# Mutating a minibinder against a putative pterin-4-alpha-carbinolamine dehydratase

The target is a bacterial protein annotated as a putative pterin-4-alpha-carbinolamine dehydratase.

Target sequence: MSLAAKTCVPCKGGVDPLSRADAERYLSEIPGWQLSEDGRRIQREYKFKNFVQALAFVNKVGGLAEQEAHHPEIRFGWGHAQIELWTHKINGLHENDFIVAAKIDQPD

Its binding site combines a strand, E73 to G77, with a helical surface bearing F51, L55, V58, N59, G62 and E66. Loop residues H71, P72 and W78 flank the strand.

The starting binder has 68 residues: DDEDDRNLEVIIRRVEDLNYVFIFFRGRLIYVLEADRRRPEGFLRRVAGRTYLFIVYPDGTVLVERLN

All structures and binding outcomes here come from computation, not from measurement. Each variant is made from the best design so far and compared with it.

## Variant 1: L33F

Binder L33, in strand 3, has no lasting contact with the target. Does L33F retain, exceed or fall short of the starting design's binding?

Prediction: It falls short, so L33 stays.

The variant cannot be placed reliably on the target. The larger ring may fit poorly within the binder, though no contact shows this.

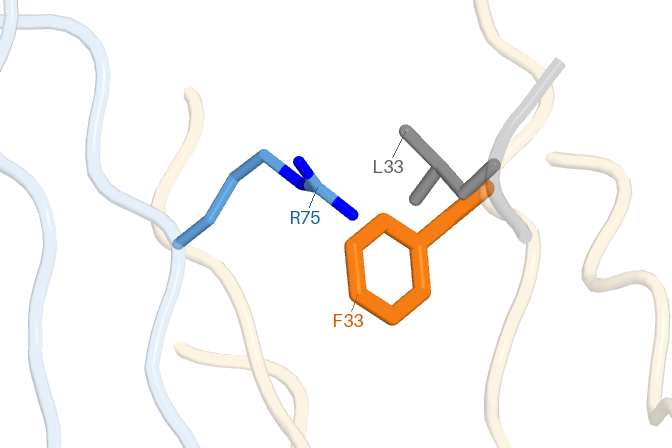
L33F near target R75, with the old side chain in gray, the new one in orange and the target in blue. Each close-up shows one of several predicted models, with close polar atoms joined by dashes; the discussion ignores those that don't recur across predictions.

## Variant 2: L44N

Binder L44, in strand 4, forms a backbone hydrogen bond with target I74 and nestles against it. If we make L44N, do we lose affinity?

Prediction: Yes, affinity falls sharply. L44 is kept.

No convincing bound arrangement emerges. Asparagine offers the same backbone groups, so the likely cost is putting a polar amide against a hydrophobic surface.

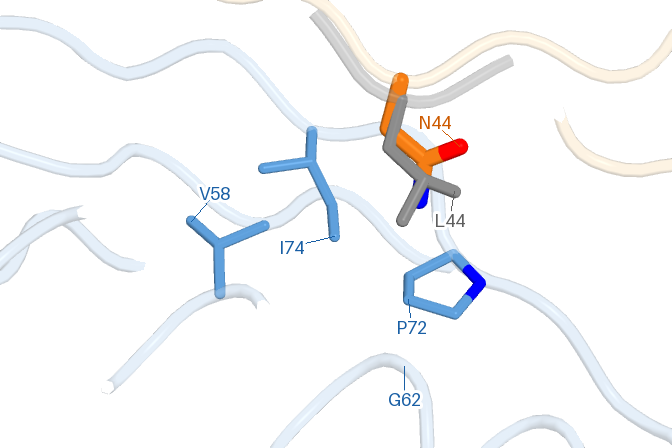
L44N among target V58, G62, P72 and I74.

## Variant 3: R45Y

Binder R45, in strand 4, lies against target E73, forms a salt bridge with it and hydrogen-bonds to the backbone of target I74. True or false: would R45Y favor binding?

Prediction: False; it would strongly disfavor binding. R45 remains.

The binder's position becomes uncertain. Tyrosine has no positive charge to pair with E73, which probably contributes to the loss.

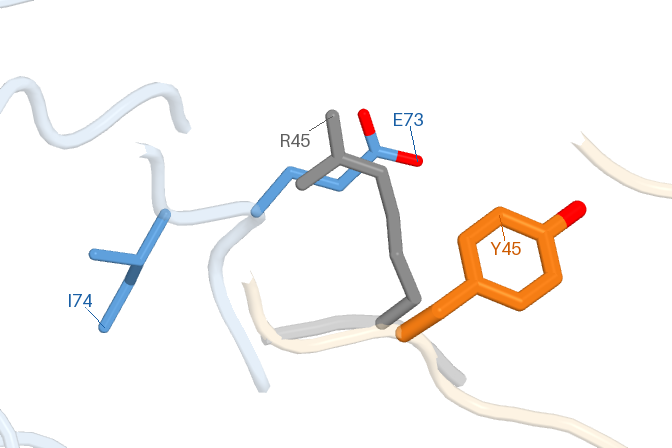
R45Y overlaid on the earlier design's pose, beside target E73 and I74.

## Variant 4: R39E

Binder R39 sits in a loop and rests on target W78. Which word fits the R39E variant's binding: stronger or weaker?

Prediction: Neither; it is about equal. R39E is not adopted.

E39 also rests on W78. The contact survives a charge reversal, suggesting that it relies on the carbon stretch both side chains share.

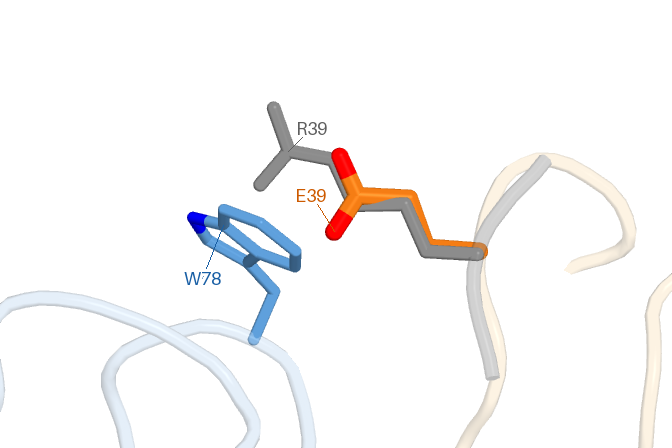
R39E next to target W78.

## Variant 5: P40D

Binder P40, in the same loop, leans against target F51. Is P40D predicted to strengthen or weaken binding?

Prediction: It weakens binding, and P40 stays.

The modelled complex is too uncertain to read. Aspartate is probably a poor partner for the aromatic ring, and losing proline may also loosen the loop.

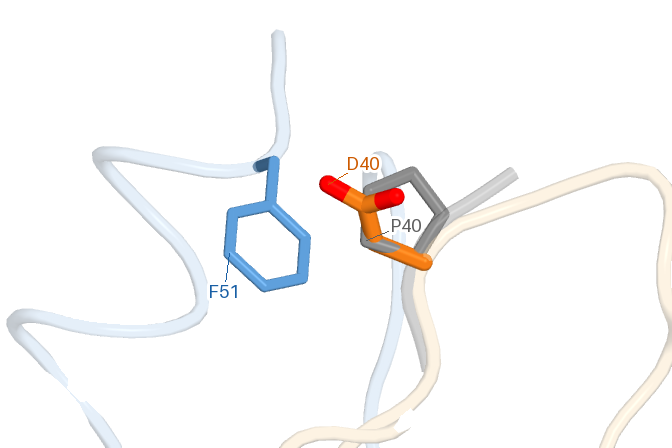
P40D beside target F51.

## Variant 6: G42Q

Binder G42, in strand 4, hydrogen-bonds backbone to backbone with target F76. Does G42Q retain, exceed or fall short of the binding of the best design so far?

Prediction: It falls short. G42 is kept.

No dependable placement is found. Glycine may let the strands approach closely, where a glutamine side chain would crowd the target.

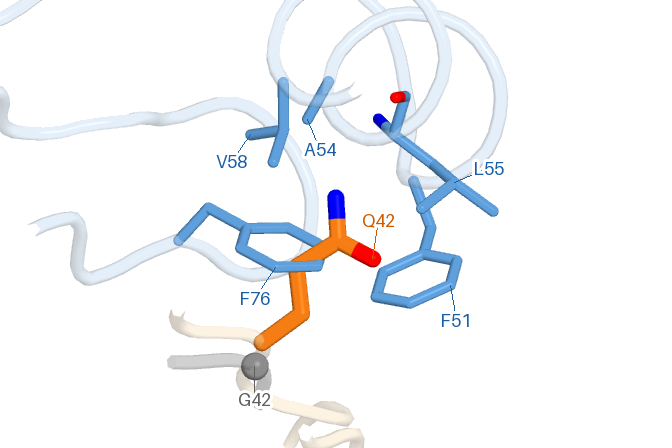
G42Q overlaid on the earlier design's pose, with target F51, A54, L55, V58 and F76.

## Variant 7: T51K

Binder T51, in strand 5, hydrogen-bonds to target E66. If we make T51K, do we lose affinity?

Prediction: Yes, a great deal. T51 remains.

How this variant would sit is unclear. Lysine could in principle pair with glutamate, but it may be too long for a spot that suits threonine's short reach.

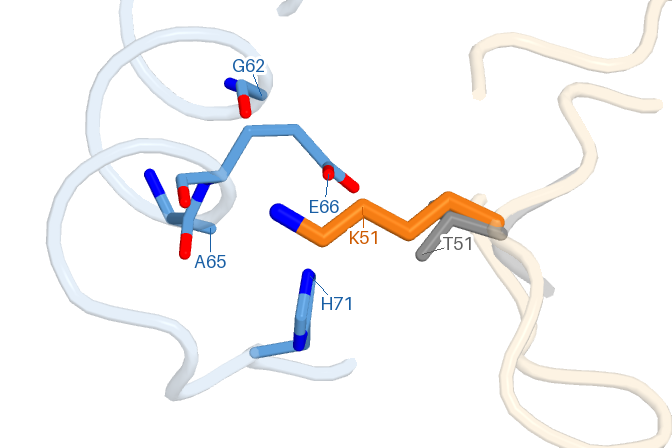
T51K overlaid on the earlier design's pose, with target G62, A65, E66 and H71.

## Variant 8: I30Q

Binder I30, in strand 3, does not consistently touch the target. True or false: would I30Q favor binding?

Prediction: True. I30Q is carried forward.

Q30 makes no lasting target contact either, so the interface does not explain the gain. A polar side chain may simply suit this part of the binder.

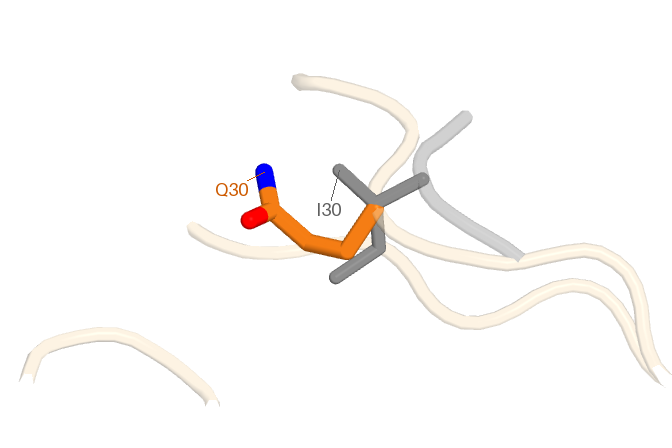
I30Q, with no target residue close enough to show.

## Variant 9: G42V

Binder G42 pairs with the backbone of target F76, and G42V gives it a branched, hydrophobic side chain. Is binding stronger or weaker?

Prediction: Much weaker. G42 stays.

The variant finds no reliable fit. Both polar glutamine and nonpolar valine fare badly, which points to a lack of room or a backbone shape that favors glycine.

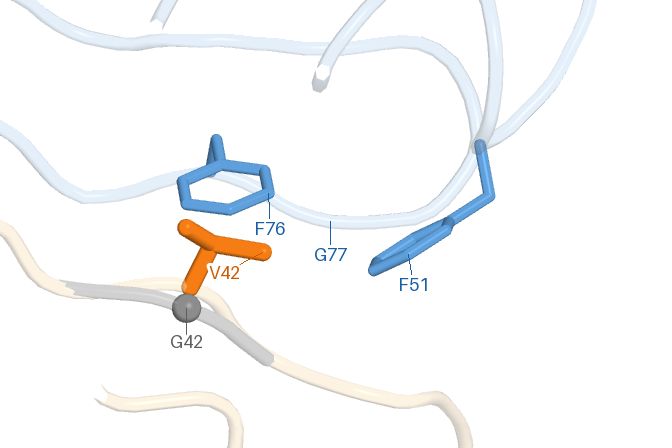
G42V overlaid on the earlier design's pose, near target F51, F76 and G77.

## Variant 10: R13V + R37A

Binder R13, in strand 1, and R37, in a loop, both lack persistent target contacts. Is R13V + R37A predicted to strengthen or weaken binding?

Prediction: It strengthens binding. Both mutations join I30Q.

Neither new residue engages the target. Valine's preference for strands or the reduced positive charge might help, but neither mutation can be credited alone.

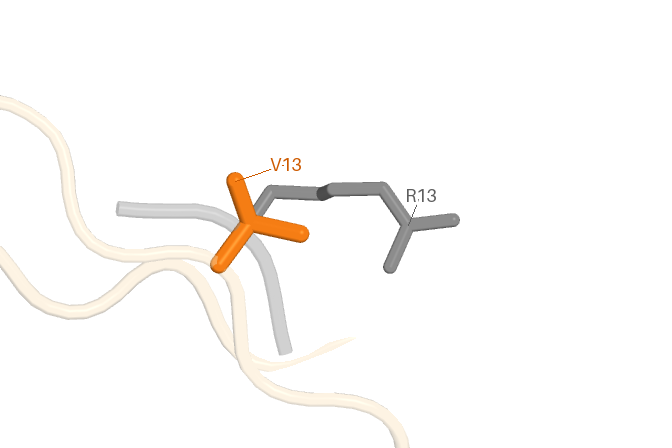
R13V, with no target residue near enough to draw.

## Variant 11: T51N

Binder T51 hydrogen-bonds to target E66 and now also lies against target H71. Does T51N retain, exceed or fall short of the binding of the best design so far?

Prediction: It falls far short. T51 is kept.

No trustworthy complex results. Asparagine and lysine can both donate hydrogen bonds, so that ability alone seems insufficient. Threonine's hydroxyl position and strand-friendly branching probably matter.

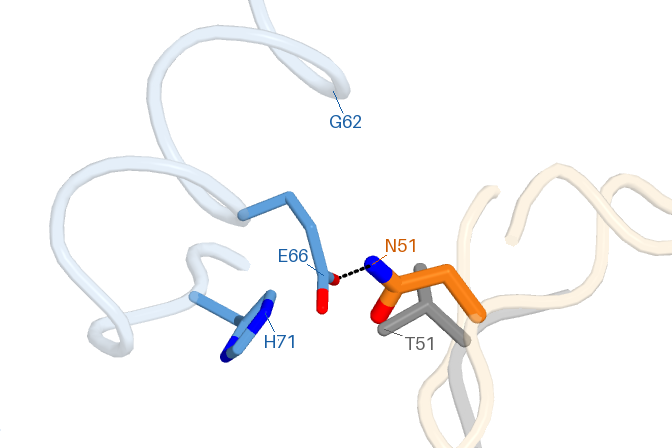
T51N with target G62, E66 and H71.

## Variant 12: I12V

Binder I12, in strand 1, has no regular partner on the target. If we make I12V, do we lose affinity?

Prediction: No, we gain it. I12V is carried forward.

V12 has no partner either, while binder I55 loses its contact with target F76. The smaller side chain may adjust the binder's own packing, but the contacts leave the gain unexplained.

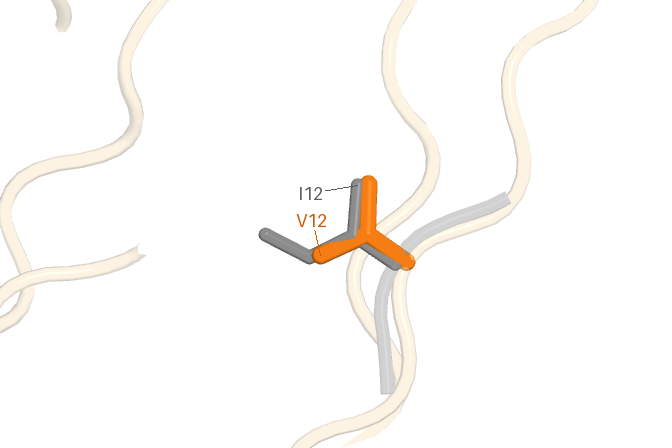
I12V, with no target residue within drawing range.

## Variant 13: E34R

Binder E34, in strand 3, only grazes target R75. True or false: would E34R favor binding?

Prediction: False; it would greatly disfavor binding. E34 stays.

R34 holds no lasting target contact. A plausible cause is that reversing the charge turns attraction to R75 into repulsion.

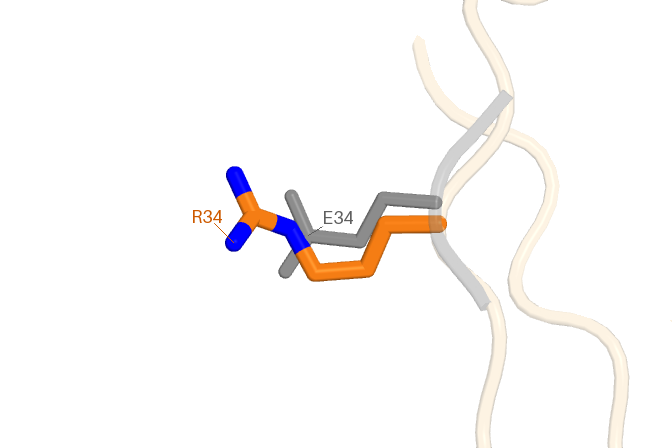
E34R, with no target residue close enough to appear.

## Variant 14: R28E + D36S

Binder R28 and D36 lie in strand 3, and neither keeps contact with the target. Which word fits binding with R28E + D36S: stronger or weaker?

Prediction: Stronger. Both mutations are adopted.

Neither E28 nor S36 engages the target, but binder E34 gains a backbone hydrogen bond to target R75. The strand may settle into a better position, though the two mutations' effects cannot be separated.

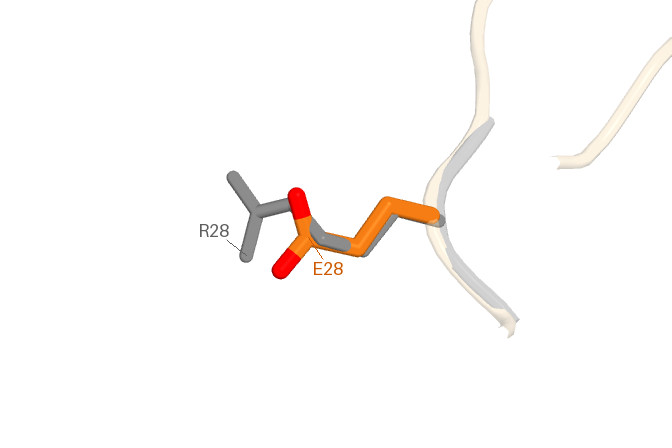
R28E, with no target residue near enough to show.

## Variant 15: I11R + E65T

Binder I11, in strand 1, and E65, in strand 6, have no sustained target contacts. Is I11R + E65T predicted to strengthen or weaken binding?

Prediction: It weakens binding. Neither mutation is kept.

The new residues also stay out of the interface, and binder I55 loses a contact it had acquired with target F51. Either mutation could be acting indirectly through the fold.

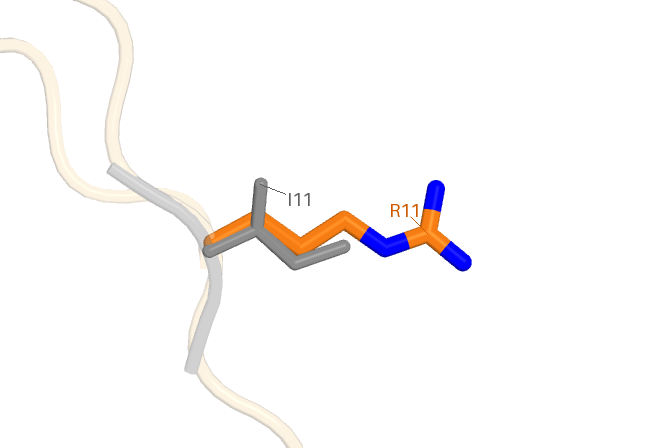
I11R, with no target residue in range.

## Variant 16: L33F + E65T

Neither L33 in binder strand 3 nor E65 in strand 6 reliably meets the target. Does L33F + E65T retain, exceed or fall short of the binding of the best design so far?

Prediction: It falls far short, and both mutations are dropped.

F33 and T65 form no contacts that explain this. L33F was unfavorable alone in an earlier design, so it may contribute here.

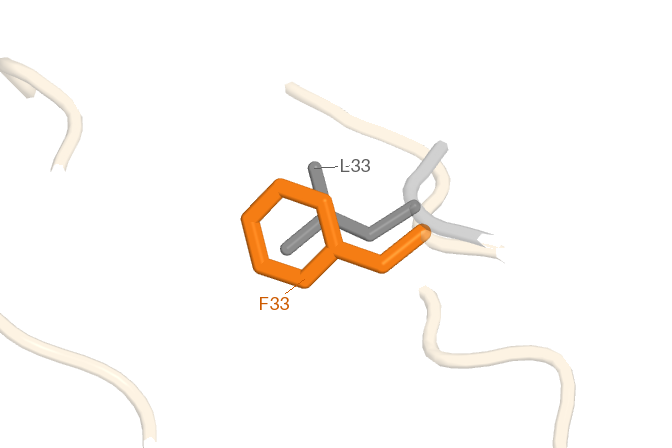
L33F, with no target residue close enough to draw.

## Variant 17: T61S + E65T

Binder T61 and E65, both in strand 6, lack stable target contacts. If we make T61S + E65T, do we lose affinity?

Prediction: Yes, affinity falls steeply. T61 and E65 remain.

Neither new residue engages the target, although binder I55 regains contact with target F76. An added contact thus need not mean a better design. E65T appears in variants 15 to 17, making it a suspect, but it is not tested alone.

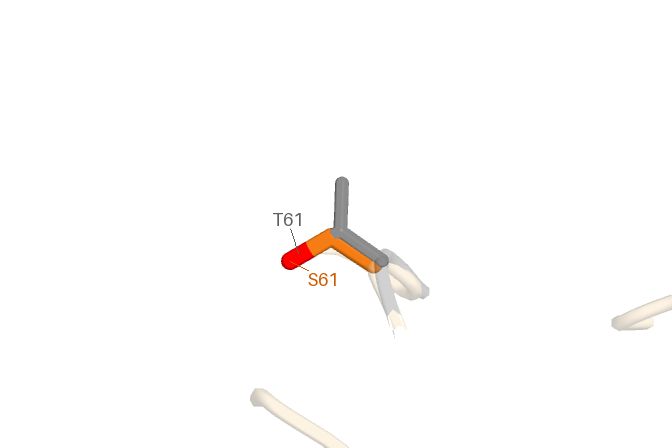
T61S, with no target residue near enough to appear.

## Variant 18: E41T

Binder E41, in strand 4, forms a salt bridge with target R75. True or false: would E41T favor binding?

Prediction: True. E41T is adopted.

T41 lies against R75 without the salt bridge, and binder I55 gains contact with target L55. Threonine may steady the pairing strand enough to outweigh the lost charge pair.

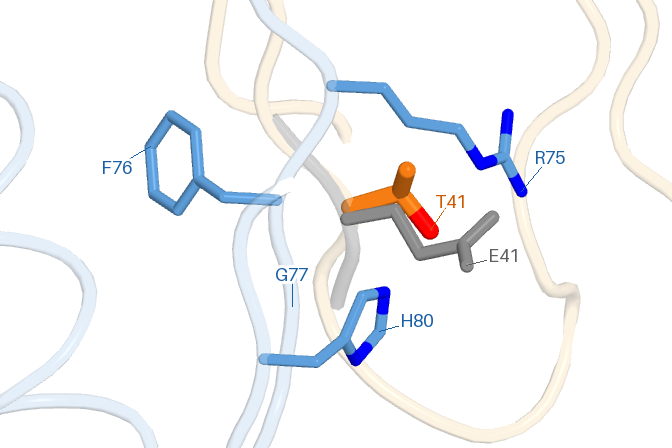
E41T with target R75, F76, G77 and H80.

## The final design: I12V + R13V + R28E + I30Q + D36S + R37A + E41T

Variant 18 is the best overall. It is predicted to bind far better than the start, with a confidently modelled interface. Among its mutated residues, only T41 consistently touches the target.

Final sequence: DDEDDRNLEVIVVRVEDLNYVFIFFRGELQYVLEASARRPTGFLRRVAGRTYLFIVYPDGTVLVERLN

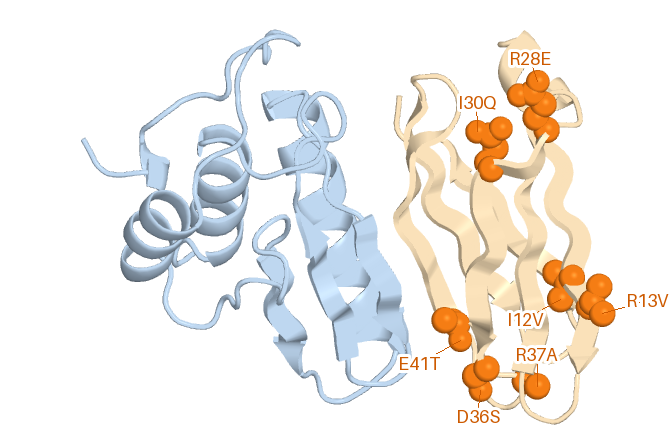
The final complex, with the target pale blue, the binder pale orange and side chains that differ from the start as orange spheres.

## What this target wants from a binder

The predictions favor a binder strand that pairs with the target's backbone at I74 and F76. Along it, they prefer glycine at binder position 42, hydrophobic leucine at 44 against target I74, and positive arginine at 45 against target E73. Threonine does better than glutamate at 41. Binder F43 and R46 also meet target R75 and H71, respectively, but are untested.

Around that strand, the models favor binder T51 for hydrogen bonds to target E66 and H71, P40 against target F51, and acidic E34 near target R75. Binder position 39 accepts either arginine or glutamate against target W78. Also untested are the hydrophobic contacts of binder L53 with target F76 and of binder I55 with target F51 and L55.

The predictions argue against adding bulk at binder position 42, putting polar groups at 40 or 44, removing the charge at 45, reversing it at 34, or replacing T51 with a longer polar residue. Away from the interface, they disfavor L33F and the combinations containing E65T. Most of the predicted improvements also arise outside the interface, so those positions are worth exploring while the central contacts are preserved.